The binder covers a helical surface of (d)CMP kinase from Bacteria candidate phyla, where exposed leucine, isoleucine and valine side chains lie among glutamines and lysines. Every structure here is a computed model and every outcome a prediction, with nothing measured.

Target sequence: MTQRKKKIVIVVGGPGGSGTSTISKMLSERFDVPRIYAGDLYREEAKESDIESFEEFLQEMSKGGNSLDLEIDSMLEEYVLKGDIVIDSKVFGAICKKKGIECNVSIWLDAKLSVRAKRHLNRENVKGIKRLVRYIQILLNLKQRYKIDREKYHRLYKIKYEKPSLYYDIVLDTSNLNEVETFNLILGKIKDGRYITE

Starting minibinder, 82 residues: NFLRRFIFEVFADFLEEILRERAERGNITPESIREAFREKRDEVKDFIRSIKGMSKEERKEAFELVDDIAEVFLEALLEFLQ

Predicted structure:
């Protein structure tokens, strides 16, 4: 029997507004493997609860010591073992590194807080002075989310969330890059690093 | 969180007031804006001190929240006015 083609496992992480969803979808298409977004797994668990609001569900789960976070990360580990996948998860690449779970490449996308806030704002149709107030609201929400995530991931996994270069093969600041520029740069780095051979 | 929303709305109203004054009276300096924000921040902290039943720890957290929100409003406004 001939040996099967080597499995491809790509992990994409980063804070909201850094381009992870777009890039993970583009990588899924380029390498012809399915994509899993960790947020979808949380939503499936919320559907099986009797709590109708997703935001309320997340708040209730965090009160319980974050056992759902651990369960979801375990499910992602099973996807890595099956192979042939792109995983879009904020911190899973760092978890893999700490646990010695191999993937072909892990990619961290980041951007300046102001750029991430503007990307979120551009999805809304807000004009005039209300646009500035909404921008500030988004900035504050992103700052708070970062603080919560940093504290959570340090508590759960001893991850230094502010130092992605400790865990990820490729770390990019996307502040001055569009989607196509970011994607082409990532493909170049994958090729130069020989993380994936086709 | 009620306190965070309250603080946000206070500074949002204040920002709109500053922009209205600029439109009516012409250009205002970055230095005057920084002083105005410092004064508003102190005013909000004085209001928080008046809230009964708040522990020292809760008050410290509230003051830090006021400082954080005020700073984001200030920096965003100064950038907008550039």
């Amino acid at each position: 029997m001939t040996q099967r083609k080597k499995k491809i496992v790509i992990v994409v992480g980063g804070p909201g507004g850094s381009g992870t969803s777009t890039i993970s979808k583009m990588l899924s298409e380029r390498f012809d493997v399915p994509r899993i977004y960790a947020g979808d797994l949380y939503r499936e668990e919320a559907k099986e609860s009797d709590i109708e609001s997703f935001e309320e569900f997340l708040q209730e789960m965090s009160k319980g010591g974050n056992s759902l976070d651990l369960e979801i990360d375990s499910m992602l580990e099973e996807y890595v073992l099956k192979g042939d996948i792109v995983i879009d998860s904020k911190v899973f690449g760092a978890i893999c590194k700490k646990k010695g779970i191999e993937c072909n490449v892990s990619i961290w996308l980041d951007a300046k807080l102001s750029v991430r806030a503007k990307r979120h704002l551009n999805r809304e149709n807000v004009k005039g002075i209300k646009r500035l107030v909404r921008y500030i609201q988004i900035l504050l929400n992103l700052k708070q989310r970062y603080k919560i995530d940093r504290e959570k991931y340090h508590r759960l996994y001893k991850i230094k969330y502010e130092k992605p270069s400790l865990y990820y093969d490729i770390v990019l600041d996307t502040s001055n890059l569009n989607e196509v520029e970011t994607f082409n740069l990532i493909l170049g780095k994958i090729k130069d690093g020989r993380y994936i051979t086709e | 969180n009620f306190l965070r929303r309250f603080i946000f709305e206070v500074f949002a109203d204040f920002l709109e007031e500053i922009l209205r004054e600029r439109a009516e009276r012409g250009n205002i300096t970055p230095e005057s804006i920084r002083e105005a924000f410092r004064e508003k921040r102190d005013e909000v902290k004085d209001f928080i001190r008046s809230i009964k039943g708040m522990s020292k720890e809760e008050r410290k957290e509230a003051f830090e929240l006021v400082d954080d929100i005020a700073e984001v409003f200030l920096e965003a406004l100064l950038e907008f006015l550039q």

The binder meets this surface with helices 1 and 3. Each trial makes substitutions in the baseline, the best binder so far, beginning with the starting design.

Trial 1. What does F8H+L19M do to helix 1? F8 lies against target V133, Q137 and L140, and L19 against target I129.

Result: The variant scores far below the baseline and is dropped. It cannot be placed reliably on the target. Smaller, more polar histidine may cover the hydrophobic patch poorly, but its effect cannot be separated from that of methionine.

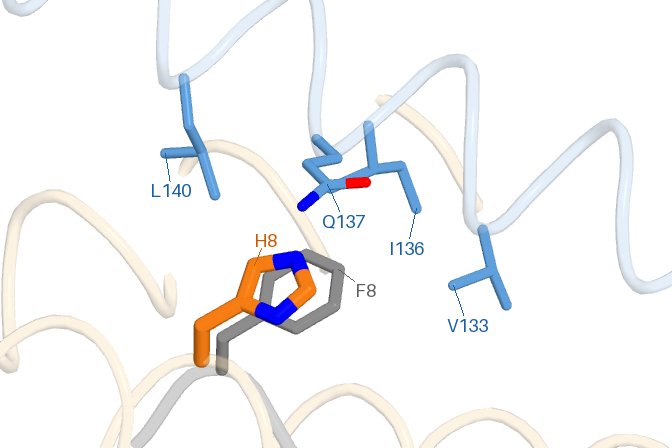
F8H beside target V133, I136, Q137 and L140, with the old side chain gray, the new one orange and target residues blue. In every panel, a dashed line is a polar contact in that particular model; the text goes by what most predictions agree on, which may be fewer bonds.

Trial 2. How does A12D+F80I fare? A12 in helix 1 grazes target V133, while F80 in helix 3 rests on target L132.

Result: This pair scores far below the baseline, which stands. No dependable complex emerges. A carboxylate beside valine, the loss of an aromatic ring, or both could be responsible.

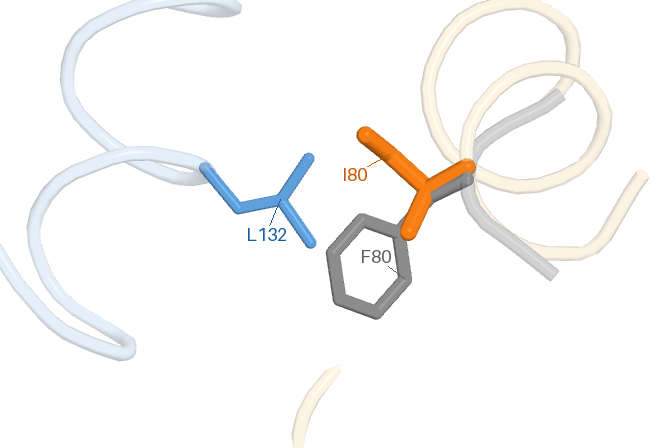
F80I beside target L132.

Trial 3. What follows from I48V+D68E? I48 in helix 2 has no lasting target contact, and D68 in helix 3 only brushes target L140.

Result: The design scores above the baseline and replaces it. E68 now lies against target K143, while V48 stays off the interface. Glutamate's extra methylene plausibly gives better reach toward this positively charged edge, though neither substitution is tested alone.

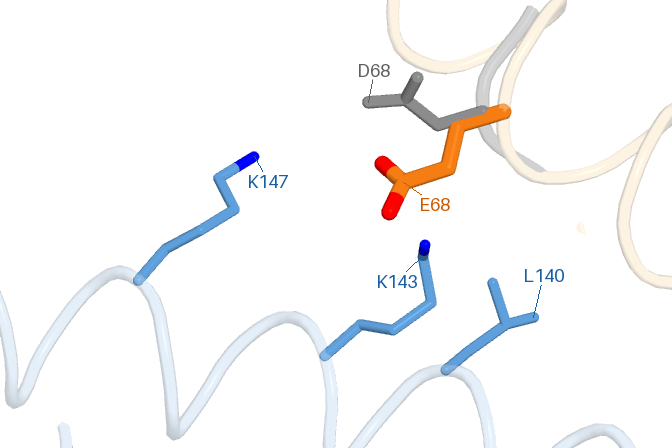
D68E with target L140, K143 and K147.

Trial 4. What happens with A12K, at the helix 1 alanine that just reaches target V133?

Result: It scores above the baseline and is carried forward. K12 settles against target V133. Lysine's long hydrocarbon stem can probably cover valine while holding its charge out in water, which the short aspartate of trial 2 would struggle to do.

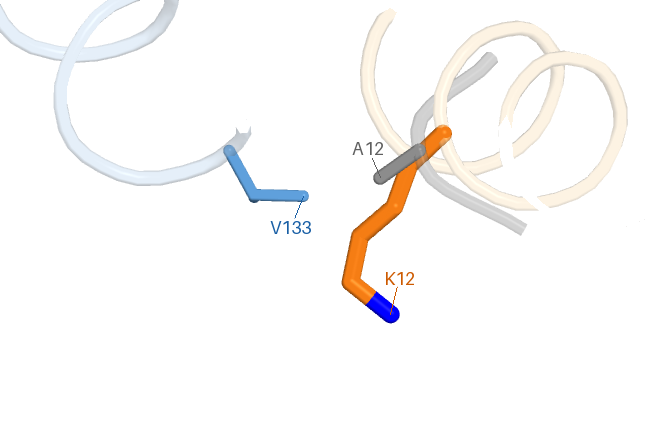
A12K next to target V133.

Trial 5. How does E16F+E21I+I69H+F80W compare? E16 and E21 in helix 1 have no regular target partner. In helix 3, I69 touches target L140 and F80 touches target L132.

Result: Scoring above the baseline, this combination becomes the new one. F16 covers target I129 and V133, and W80 spans target I129 and L132. H69 keeps the contact with target L140, which binder E68 now also touches, while I21 stays clear. Broader aromatic coverage of the hydrophobic patch is a likely reason, but the gain belongs to the four substitutions together.

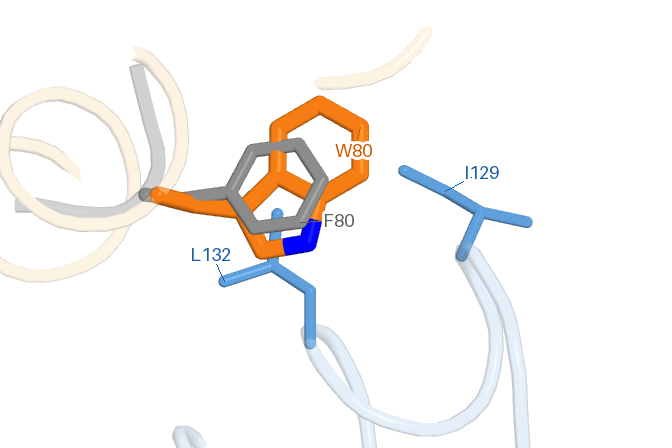
F80W with target I129 and L132.

Trial 6. What does F8Y change, where the helix 1 ring sits against target Q137 and L140?

Result: It scores level with the baseline, so F8 stays. Y8 retains both contacts and adds a hydrogen bond to target Q137, but binder K12 loses target V133 and binder E68 loses target L140. These changes may cancel out.

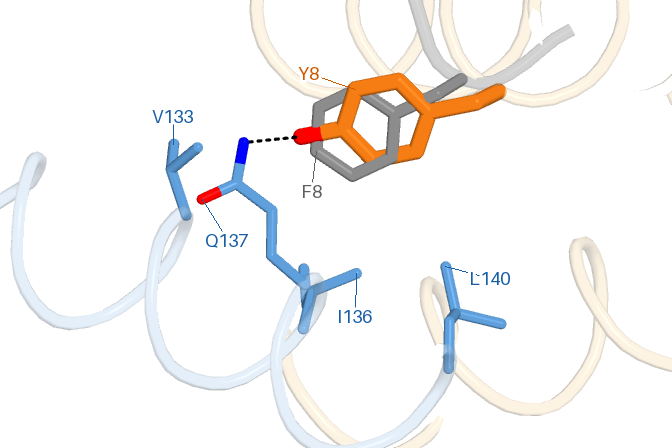
F8Y among target V133, I136, Q137 and L140.

Trial 7. What comes of L15A+H69F+F73K+A76I? L15 in helix 1 meets target L132. In helix 3, H69 meets target L140, F73 target I136, and A76 target Y135 and I136.

Result: The set scores far below the baseline and is discarded. Its position on the target is too uncertain to assign contacts. Alanine may leave a gap, lysine may bury a charge, and isoleucine or phenylalanine may crowd the interface, but no single cause can be picked out.

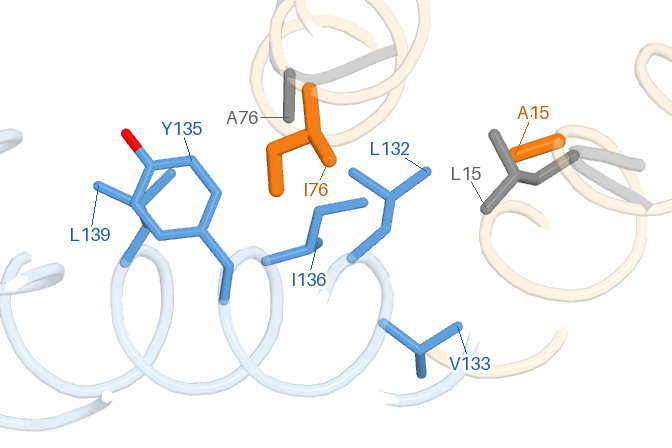
A76I and L15A, overlaid on the baseline's pose, with target L132, V133, Y135, I136 and L139.

Trial 8. Where does F2R+L15M+K52P+L78I land? L15 touches target L132, whereas F2 in helix 1, K52 in a loop and L78 in helix 3 lack persistent target contacts.

Result: It scores about even with the baseline and is not adopted. Only M15 engages the target, at L132 and I136. Flexible, nonpolar methionine seems an adequate stand-in for leucine, though the added contact brings no evident gain in this combination.

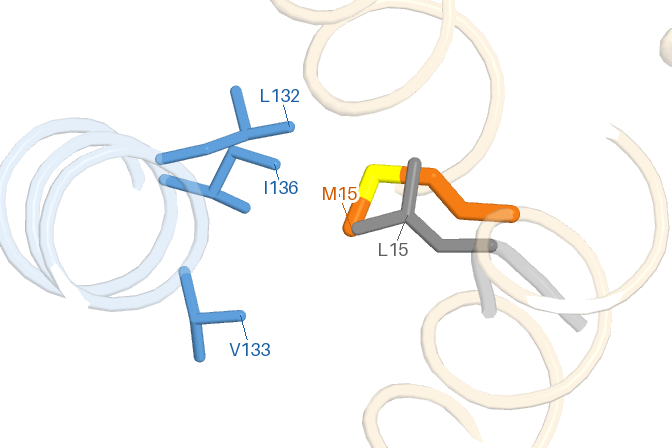
L15M near target L132, V133 and I136.

Trial 9. What is the effect of E68Q+E79V in helix 3? In the current baseline, E68 lies against target L140 and K143 and forms a salt bridge with target K147. E79 forms one with target K118.

Result: The pair scores below the baseline, and both glutamates stay. Q68 keeps the packing without the salt bridge, and V79 has no regular target contact. Losing charge pairing with the lysines probably explains the drop, although each position's share is unknown.

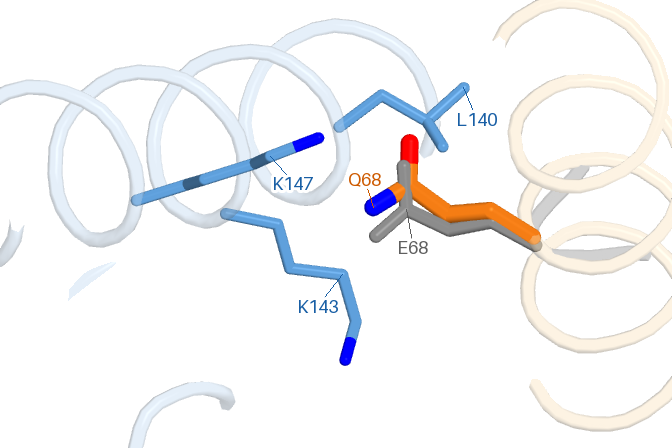
E68Q with target L140, K143 and K147.

Trial 10. How does helix 3 respond to H69Y+E79Q? H69 rests on target L140, and E79 pairs with target K118.

Result: This variant scores below the baseline and is set aside. Y69 still touches target L140, but Q79 loses the salt bridge. Binder R4 gives up its hydrogen bond to the backbone of target L140, and binder E68 trades its contact with that leucine for a salt bridge to target K143. The missing charge at 79, shared with trial 9, is a plausible cause, and bulkier tyrosine may also disturb its neighbours.

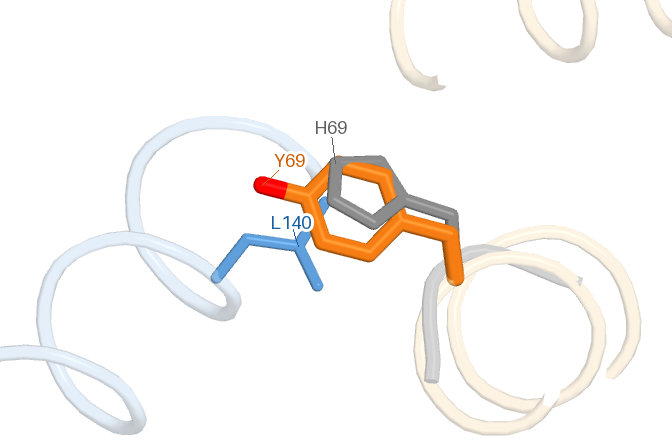
H69Y beside target L140.

Trial 11. Does A23D matter, at a helix 1 site away from the interface?

Result: The two designs score alike, and the baseline stands. D23 finds no target partner, so its charge probably just faces water.

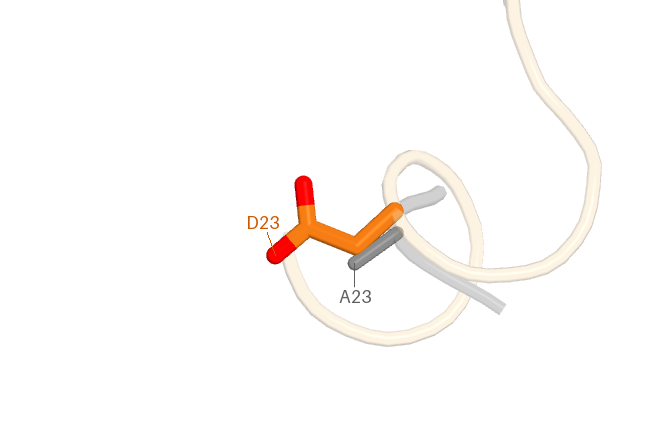
A23D, with no target residue close enough to show.

Trial 12. What about I18V, in helix 1 and without a regular target contact?

Result: It scores on a par with the baseline, which keeps I18. V18 is also off the interface, and the binder appears to tolerate the smaller side chain.

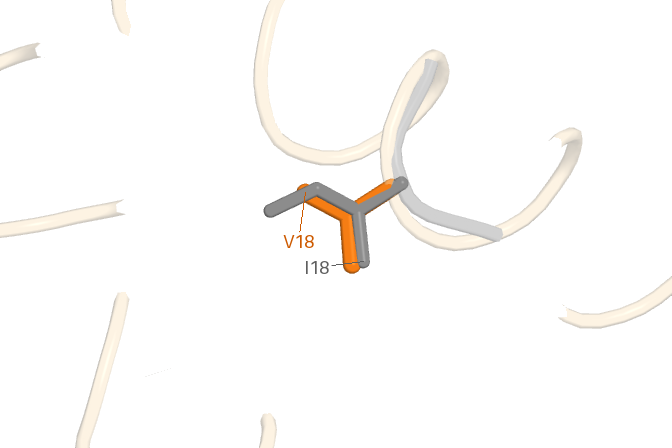
I18V, with no target residue nearby.

Trial 13. What does I51R+A62G bring? Neither I51 in a loop nor A62 in helix 3 engages the target.

Result: The variant scores much like the baseline and is left behind. R51 and G62 form no lasting target contacts, which likely explains the indifference.

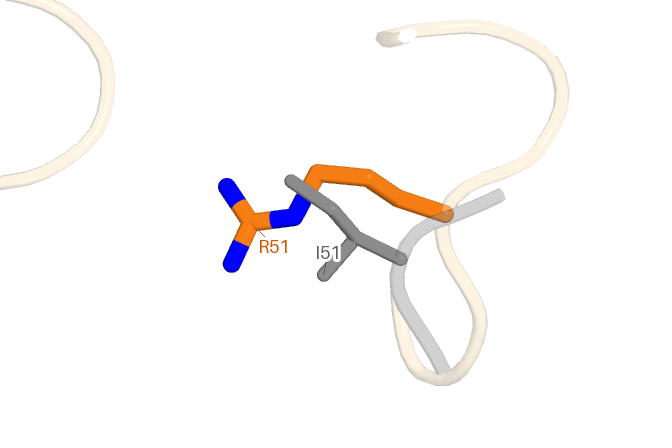
I51R, with no target residue in range.

Trial 14. How does L19I perform, where helix 1 leans on target I129?

Result: Isoleucine scores about level with the baseline's leucine, which is retained. I19 touches the same target residue, suggesting that either branching pattern supplies the nonpolar surface.

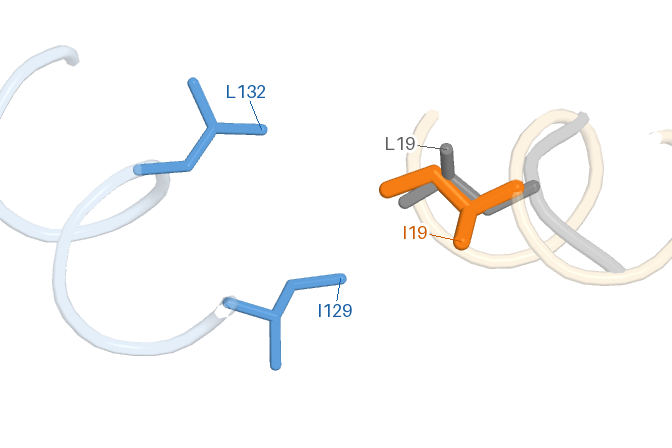
L19I near target I129 and L132.

Trial 15. What happens when E58Q+E61Q neutralizes two helix 3 glutamates that have no target partner?

Result: The design scores about the same, and the baseline remains. Neither glutamine engages the target. Set against trials 9 and 10, this suggests that negative charge matters mainly where it meets a target lysine.

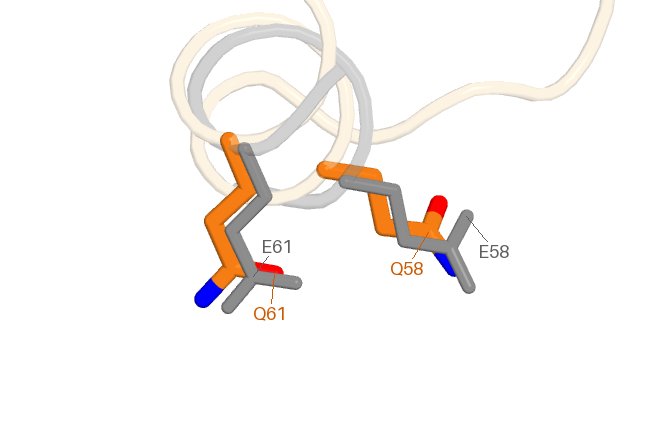
E58Q and E61Q, with no target residue close by.

Trial 16. How does R22N+E61Q turn out? R22 in helix 1 and E61 in helix 3 both lie outside the interface.

Result: It scores roughly even with the baseline and is not kept. N22 and Q61 make no consistent target contact, so these polar exchanges probably leave the interface undisturbed.

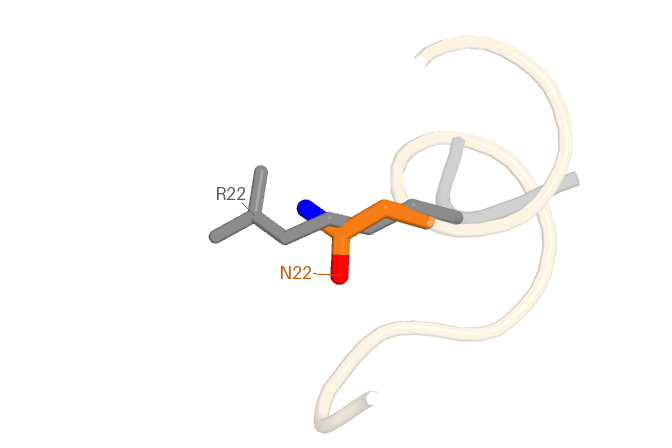
R22N, with no target residue near enough to draw.

The best design overall comes from trial 5 and carries A12K+E16F+E21I+I48V+D68E+I69H+F80W. It scores far above the starting design, and its interface is predicted with confidence.

Final sequence: NFLRRFIFEVFKDFLFEILRIRAERGNITPESIREAFREKRDEVKDFVRSIKGMSKEERKEAFELVDEHAEVFLEALLEWLQ

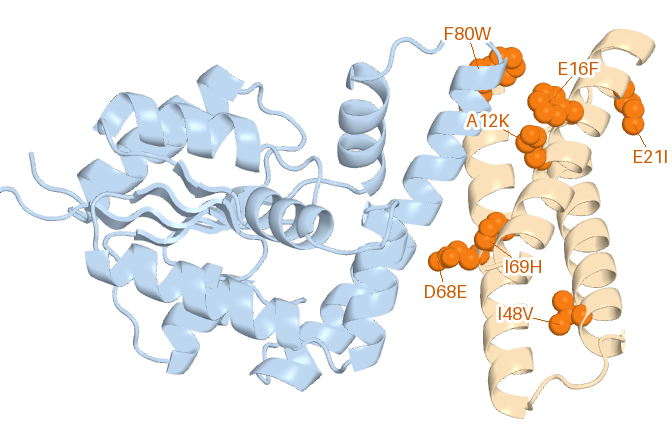
The final complex, with the target pale blue, the binder pale orange and side chains that differ from the start as orange spheres.

The predictions favor a binder that covers target I129, L132, V133, I136 and L140 with nonpolar surface. On helix 1, that means an aromatic ring at 8 (phenylalanine or tyrosine), lysine's long stem at 12, leucine or methionine at 15, and leucine or isoleucine at 19. On helix 3, H69, V72, F73 and small A76 line the same patch, while the large rings of binder F16 and W80, introduced together, cover its end around target I129.

At the rim, the models favor glutamates at binder 68 and 79, facing target K147 and K118, and the best design retains the hydrogen bond from binder R4 to the backbone of target L140. Changes to avoid, all judged from combined substitutions, are neutralizing those glutamates, shrinking the hydrophobic contact residues, placing charge directly on the nonpolar patch and possibly crowding position 76. Trials confined to positions outside the interface make little difference to predicted binding.